Interviewer: The target is the plasmid pRiA4b Orf3-like domain-containing protein from Alphaproteobacteria: MTADALVILRIELLHTEPLVWRRVAVRGTTSLAALHKIIQAAMGWLDYHLWEFEVEGATYGLPDPDGMDWGRTIKRASTIKLQKLLDAGVETFGYVYDMGDNWEHQIIIERVEAAQPDQPYPQFLGGERRCPPEDCGGVPGYYDFLDDIAEPDKGRGSKKKKEALDWYGGPYDPDDIDEEQIRITLKRIANASRMKKAVNP

The starting antibody Fv, numbered sequentially along each chain, is: VH: QVQLVQSGAEVKKPGASVKVSCKAFGYTFTRHVLHWVRQAPGQGLEWVGWINPKEGTTNYAQKFQGRVTMTRDTSISTAYMELSRLRSDDTAVYYCARHNNGYNAFDIWGQGTMVTVSS VL: DIQMTQSPSSVSASVGDRVTIACRASESISKNLNWYQQRPGKAPQLLIYAVSSLQSGVPSRFSGSGSGTDFTLTINSLQPEDFATYYCQQFELGIATFGGGTKLEIK

Here is the predicted structure of the unmutated complex.
């Protein structure tokens, strides 16, 4: 195996303040389809929506088998690996999750290193701020949700708080990224990759 | 009152298709994913897949890929599951269930729809 | 991908007993591990979510615990209404997987 590159990615959710961001280490052999799964895990999202990458004007995702791509050319994300982006000198690229809520991300290739032998990848390197809840209504809905849950438990606004927390299904702490869960989910992705390599040498 | 109400029992022959409906009451239909789960007589629960009513996106268990189609009509807050090329081992009760966004569990279940496939 | 194995497949117990039901994942899983109760002829009902959190209206005699690959449901001081089938379930990366179930029968 000659693909020894380790790519350090910073993933920023645009238009968030404080910034919602993650940092991961992935192999250069990671496809954009696999990277989508890694981003979902790192953000704590459930892969419930359509998604696309934008790399130097080209769009990568899952082409509609019935040709319902709204007149756009979408290349299959499984056919391109990060190594090809590295070879082309790409330093940043885009990722959008949920075409309705329009969660735009900037992905920054921070550095490339030699992968350590026998280390599992992907790995979580850090992050801040809990990602917005699924289907909260994009950036405007996210800020409405944050405002609602910040209301006092009694008095004016307490009904909005209760309704928001009831919709979400529990408490929401915007500073708790649930790092242990991120690491477990990324470990499962790493284990699945090892199993595929063992079966398909 | 939050509830999911499903269509009535179906009897089908092998090779046919069946379409089960699940109507949502008491909550905003497009803000929750709906799962479909089946249970053959005397057996455990088996996940079939989900539909996100907001966009109509779906994910199906590998076993059902190519035979199941999930759709919805947001104007009547109703989800559908269609299973094609039926065979006798598709005989089961089919449930719809609502996904809770915060803790990722199925918090509201429909009453179930018995689908019997017999020759 | 993930297999969820429940044990025992059935258990006989008396009212007032303490019962523990095990659920094992084929590899480490996140805290999205849930328990459902299904009474005969009824739809399943959510009992416990996030390993140990009780759904609203669930009596405190039910508890959940575990981490990694090993999880348990404990019922302290069984009541007549607790005789049912119990399922564990994990959800991750858009995929749900149920355990095979544990039928709790009256002795």
């Amino acid at each position: 195996m000659t693909a020894d590159a380790l790519v350090i990615l910073r993933i920023e959710l645009l238009h968030t303040e404080p910034l919602v961001w993650r940092r991961v280490a992935v192999r250069g052999t990671t496809s954009l389809a696999a990277l989508h799964k890694i981003i979902q895990a790192a953000m704590g999202w459930l892969d419930y929506h359509l998604w696309e990458f934008e790399v130097e004007g080209a769009t990568y995702g899952l082409p509609d088998p019935d040709g319902m791509d709204w007149g756009r050319t979408i290349k299959r994300a499984s056919t391109i690996k990060l190594q090809k982006l590295l070879d082309a000198g790409v330093e940043t690229f885009g990722y959008v999750y949920d075409m309705g809520d329009n969660w735009e991300h900037q992905i920054i290739i921070e550095r490339v290193e030699a992968a350590q032998p026998d280390q599992p990848y992907p790995q979580f390197l850090g992050g801040e701020r809990r990602c917005p809840p699924e289907d909260c209504g994009g950036v405007p809905g996210y800020y409405d949700f944050l405002d609602d849950i910040a209301e006092p438990d009694k008095g004016r606004g307490s009904k909005k708080k209760k309704e928001a927390l009831d919709w979400y299904g529990g408490p929401y702490d915007p500073d708790d990224i649930d790092e242990e869960q991120i690491r477990i989910t990324l470990k499962r992705i790493a284990n699945a990759s090892r199993m595929k390599k063992a079966v398909n040498p | 009152q939050v509830q999911l109400v499903q269509s009535g029992a179906e009897v089908k022959k092998p090779g046919a298709s069946v379409k089960v409906s699940c109507k949502a009451f008491g909550y905003t239909f497009t803000r929750h994913v709906l799962h479909w789960v089946r249970q053959a007589p005397g057996q455990g629960l088996e996940w079939v897949g989900w539909i996100n009513p907001k966009e109509g996106t779906t994910n199906y268990a590998q076993k059902f890929q190519g035979r199941v189609t999930m759709t919805r009509d947001t104007s009547i807050s109703t989800a559908y599951m269609e299973l094609s090329r039926l065979r006798s081992d598709d005989t089961a009760v089919y449930y719809c269930a609502r996904h809770n966004n915060g803790y990722n569990a199925f918090d509201i279940w429909g009453q179930g729809t018995m689908v019997t496939v017999s020759s | 991908d993930i297999q969820m194995t429940q044990s025992p497949s059935s258990v006989s117990a008396s009212v007032g007993d303490r019962v523990t039901i095990a659920c094992r994942a084929s590899e480490s899983i996140s805290k999205n591990l849930n328990w459902y109760q299904q009474r005969p002829g009824k739809a399943p009902q959510l009992l416990i979510y996030a390993v140990s959190s009780l759904q609203s209206g669930v009596p405190s005699r039910f508890s959940g615990s575990g981490s990694g690959t090993d999880f348990t449901l404990t019922i302290n001081s069984l009541q007549p209404e607790d005789f049912a089938t119990y399922y564990c379930q994990q959800f991750e990366l858009g995929i749900a997987t149920f355990g095979g179930g544990t039928k709790l029968e009256i002795k």

Designer: All structures and binding effects here are computed predictions, not experimental measurements.

Interviewer: Tighter or looser binding after heavy-chain N52Y?

Designer: Looser, by prediction. This CDR-H2 asparagine hydrogen-bonds to target H49. Tyrosine instead rests against H49 and bonds to target D135, while nearby heavy-chain K54 loses its salt bridge to target D98. The ring may crowd this polar patch, so N52 stays.

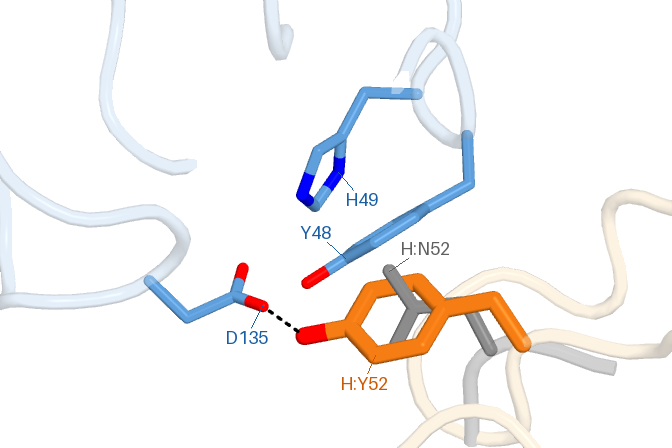
Heavy-chain N52Y, with the old side chain gray, the new one orange, and target Y48, H49 and D135 blue. These views use one predicted model apiece and draw its polar contacts as dashes; the description keeps to bonds found in a majority of the models.

Interviewer: Might the heavy-chain H32N and G102L variant be expected to bind more poorly?

Designer: Yes, far poorer binding is expected. Position 32 in CDR-H1 loses a faint contact with target W167. In CDR-H3, leucine lies against target Y168, G169 and G170 but lacks glycine's backbone hydrogen bond to Y168. That loss may matter, though neither substitution is isolated.

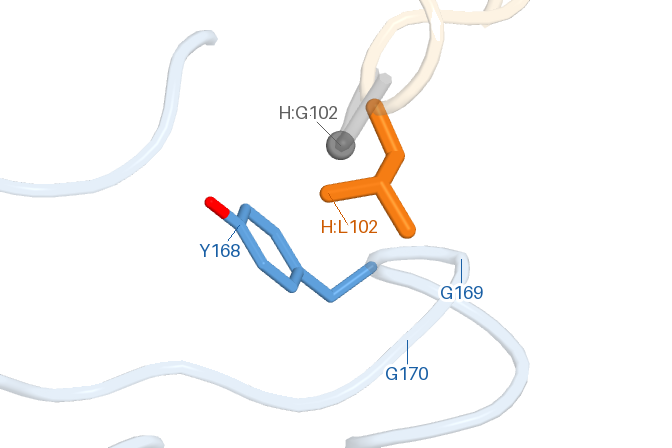
Heavy-chain G102L with target Y168, G169 and G170.

Interviewer: Do heavy-chain T57N and light-chain E92F disrupt association with the target?

Designer: No, predicted association improves, and both enter the parent. Like threonine, asparagine bonds to the backbone of target Y48 and touches L50. In CDR-L3, phenylalanine still lies against target T185 and R188, giving up glutamate's hydrogen bond and salt bridge. These contacts don't reveal which substitution helps.

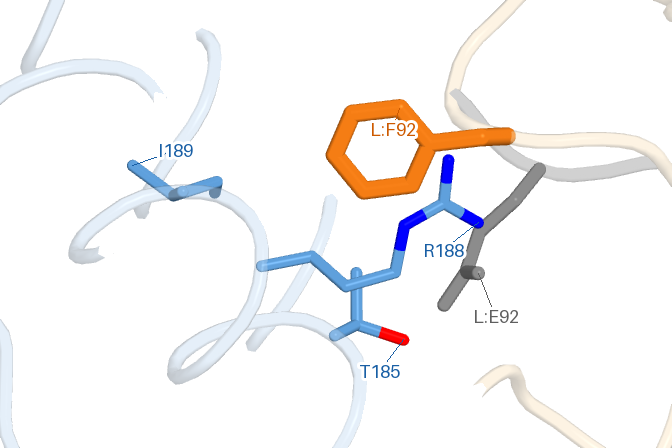
Light-chain E92F with target T185, R188 and I189.

Interviewer: Is heavy-chain N104F with light-chain F91W an improvement over the parent?

Designer: No, it's predicted to be on par, so neither is kept. Phenylalanine settles against target L46, which asparagine only grazes, but tryptophan gives up light-chain F91's contact with target Y48. The gain and loss may cancel.

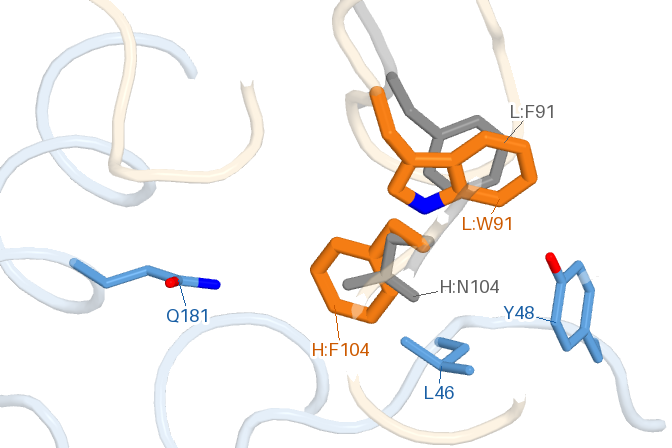
Light-chain F91W and heavy-chain N104F with target L46, Y48 and Q181.

Interviewer: Tighter or looser after heavy-chain E55D and light-chain F92D?

Designer: Neither, really, in the predictions, and the parent stands. The shorter heavy-chain aspartate keeps a hydrogen bond to target H49 but no longer reaches L50 or M99. The light-chain aspartate exchanges packing for a hydrogen bond to target T185 and a salt bridge to R188.

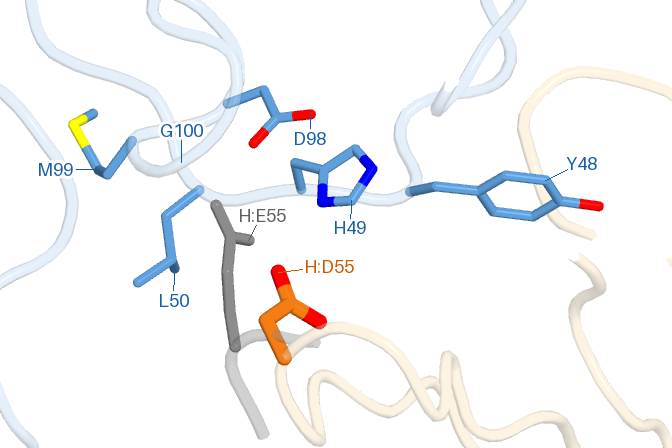
Heavy-chain E55D with target H49, L50, D98 and M99.

Interviewer: Might heavy-chain V33W bind more poorly?

Designer: Yes, much poorer binding is expected. This CDR-H1 valine sits against target Y48. Tryptophan cannot be placed reliably, so its contacts are unknown, but it is plausibly too large for the space.

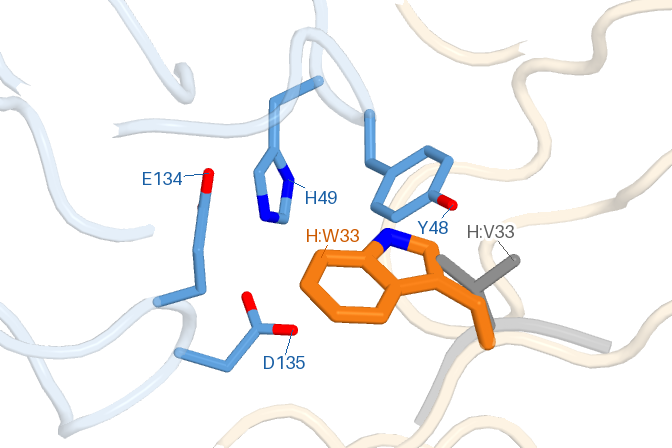
Heavy-chain V33W with target Y48, H49, E134 and D135.

Interviewer: Does pairing heavy-chain N52Y with light-chain L93F disrupt association?

Designer: Yes, modelled association weakens. Tyrosine forfeits hydrogen bonds to target Y48 and H49, and heavy-chain K54 loses salt bridges to target D98 and D135. Phenylalanine keeps leucine's contacts with target K37, T185 and I189, but not Q40. Given its earlier trial alone, N52Y is the likelier cause.

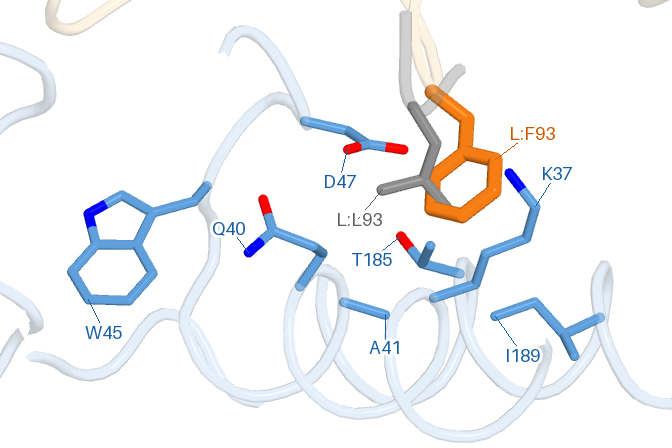
Light-chain L93F with target K37, Q40, T185 and I189.

Interviewer: Is heavy-chain N52S an improvement over the parent?

Designer: No, its computed binding is comparable, and asparagine stays. Serine only brushes target Y48 and H49, without asparagine's hydrogen bonds. Those bonds therefore seem dispensable, which points to bulk as tyrosine's problem.

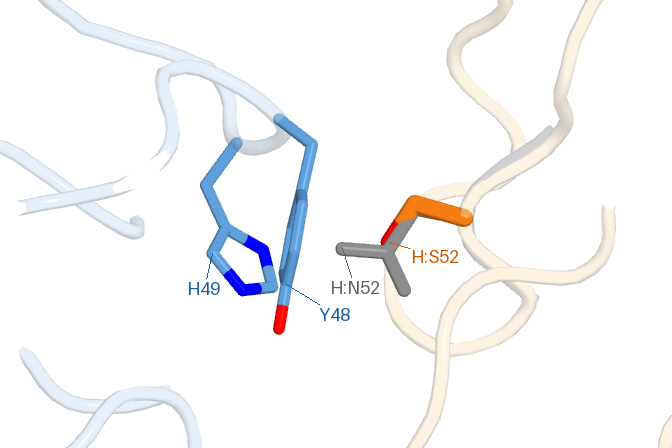
Heavy-chain N52S with target Y48 and H49.

Interviewer: Tighter or looser after heavy-chain N101L and Y103Q?

Designer: Tighter, the predictions say, and both CDR-H3 substitutions are carried forward. Asparagine touches target L46 and bonds to the E134 backbone; leucine nestles against E134, W167 and Y168. Glutamine retains little of tyrosine's contact with target G169. A hydrophobic side chain meeting aromatic rings could explain the gain, though the pair is never separated.

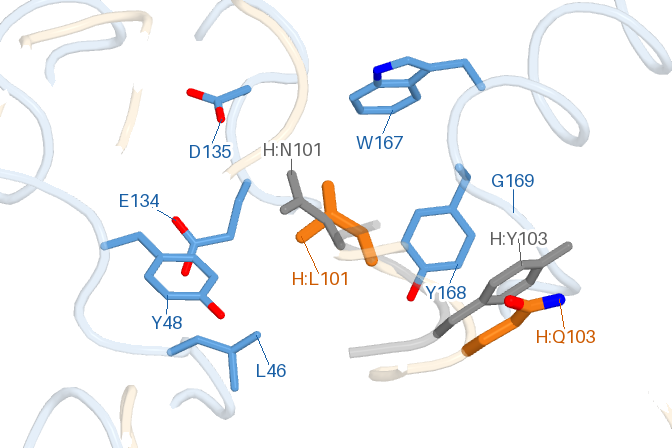
Heavy-chain N101L and Y103Q with target L46, E134, W167, Y168 and G169.

Interviewer: Might light-chain N32H with L93Y bind more poorly?

Designer: No, predicted binding is similar, and the parent is unchanged. In CDR-L1, histidine replaces a hydrogen bond to target Q181 with packing. Tyrosine keeps leucine's contacts, adds target A41, L46 and D47, and bonds to the K37 backbone. The broader contact brings no evident net benefit.

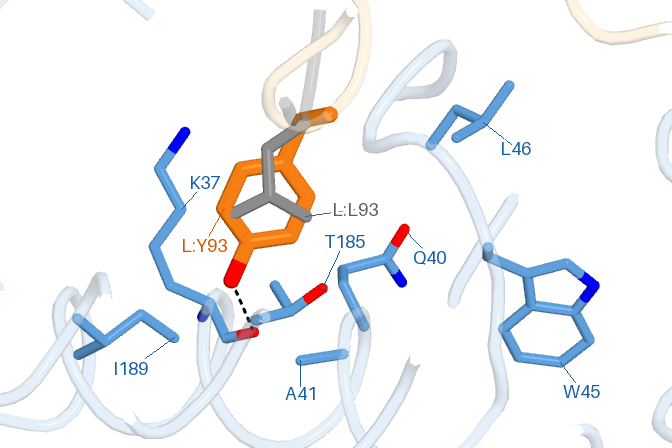
Light-chain L93Y with target K37, Q40, A41, L46 and T185.

Interviewer: Does heavy-chain W50L disrupt association?

Designer: Yes, association is predicted to suffer. This CDR-H2 tryptophan spans target D47 and Y48, whereas leucine reaches only Y48. Heavy-chain H35 also loses its hydrogen bond to that tyrosine, suggesting that the broad ring helps seat it.

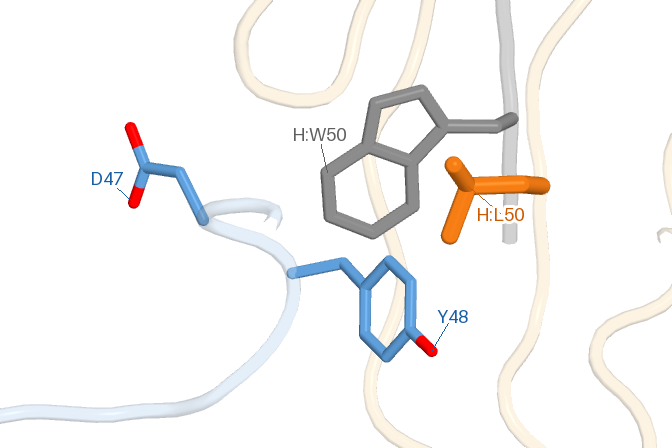
Heavy-chain W50L with target D47 and Y48.

Interviewer: Is heavy-chain E55D with G102N an improvement?

Designer: No, it's a predicted step backward. Aspartate again keeps the bond to target H49 and loses L50. Asparagine preserves glycine's backbone bond to target Y168 and adds contacts with G169 and G170, so the contacts offer no clear explanation. E55D appears tolerated in its other pairing, which tentatively implicates replacing glycine.

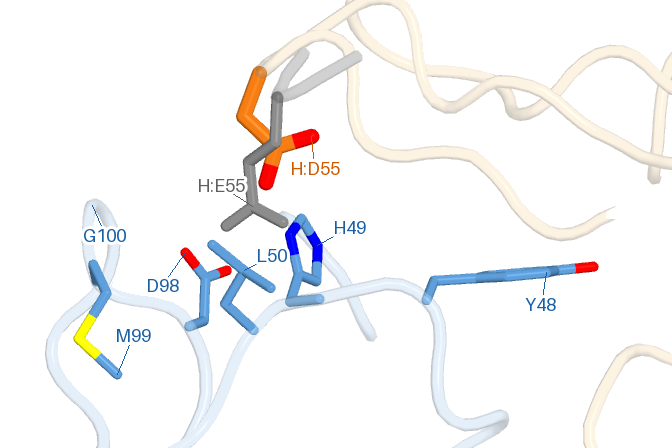
Heavy-chain E55D with target Y48, H49, L50 and D98.

Interviewer: Tighter or looser after light-chain F92E?

Designer: Neither, as modelled, so phenylalanine remains. Glutamate keeps contact with target T185 and R188, loses I189 and restores the R188 salt bridge. Charge pairing and aromatic packing seem interchangeable here. That hints that heavy-chain T57N drives the earlier gain, although the parent now differs.

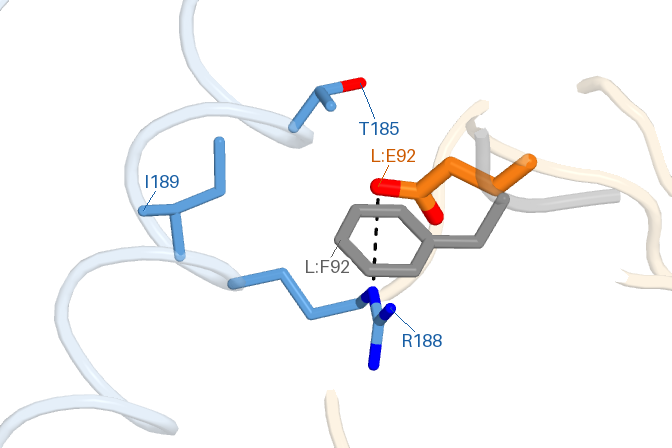
Light-chain F92E with target T185, R188 and I189.

Interviewer: Might light-chain S30G bind more poorly?

Designer: No, it is expected to bind better, and it joins the parent. Serine rests on target I184, which glycine scarcely reaches, but the backbones of light-chain I29 and K31 gain hydrogen bonds to target Q181. Glycine's flexibility may let CDR-L1 settle against that helix.

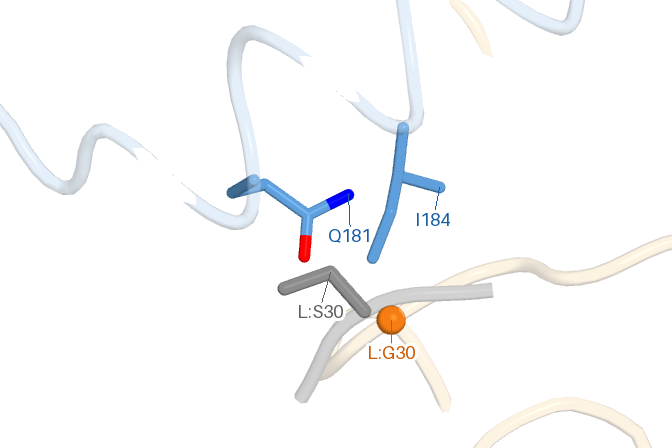
Light-chain S30G with target Q181 and I184.

Interviewer: Which design comes out best overall?

Designer: The one carrying heavy-chain T57N, N101L and Y103Q with light-chain S30G and E92F. Its interface is confidently modelled, and it is predicted to bind far better than the start: VH: QVQLVQSGAEVKKPGASVKVSCKAFGYTFTRHVLHWVRQAPGQGLEWVGWINPKEGNTNYAQKFQGRVTMTRDTSISTAYMELSRLRSDDTAVYYCARHNLGQNAFDIWGQGTMVTVSS VL: DIQMTQSPSSVSASVGDRVTIACRASESIGKNLNWYQQRPGKAPQLLIYAVSSLQSGVPSRFSGSGSGTDFTLTINSLQPEDFATYYCQQFFLGIATFGGGTKLEIK

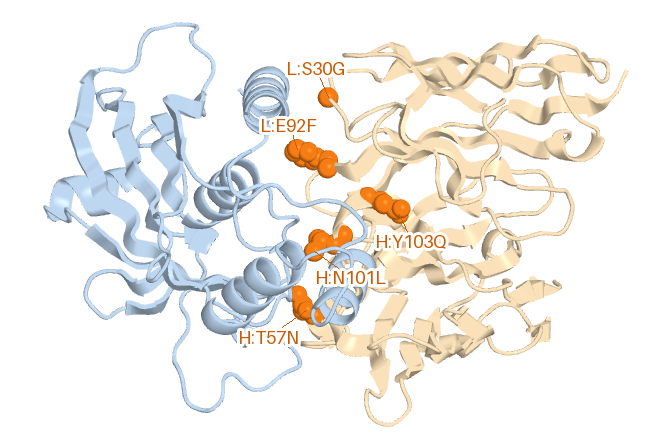
The final complex, with the target pale blue, the binder pale orange and side chains that differ from the start as orange spheres.

Interviewer: What does this target want from a binder?

Designer: The predictions favor surrounding target Y48 with heavy-chain residues: compact V33, broad W50, and histidines 35 and 99. Nearby, they favor a small polar residue at heavy-chain 52, with N57 bonding to the target backbone and K54 facing target D98, D101 and D135. Target W167 and Y168 appear to suit hydrophobic heavy-chain L101 followed by glycine.

On the light chain, the predictions favor glycine at 30, allow phenylalanine or an acidic residue at 92 opposite target R188, and show no advantage in enlarging leucine 93. The things to avoid lie on the heavy chain: bulky rings at 33 or 52, shrinking W50 to leucine and, less certainly, replacing G102.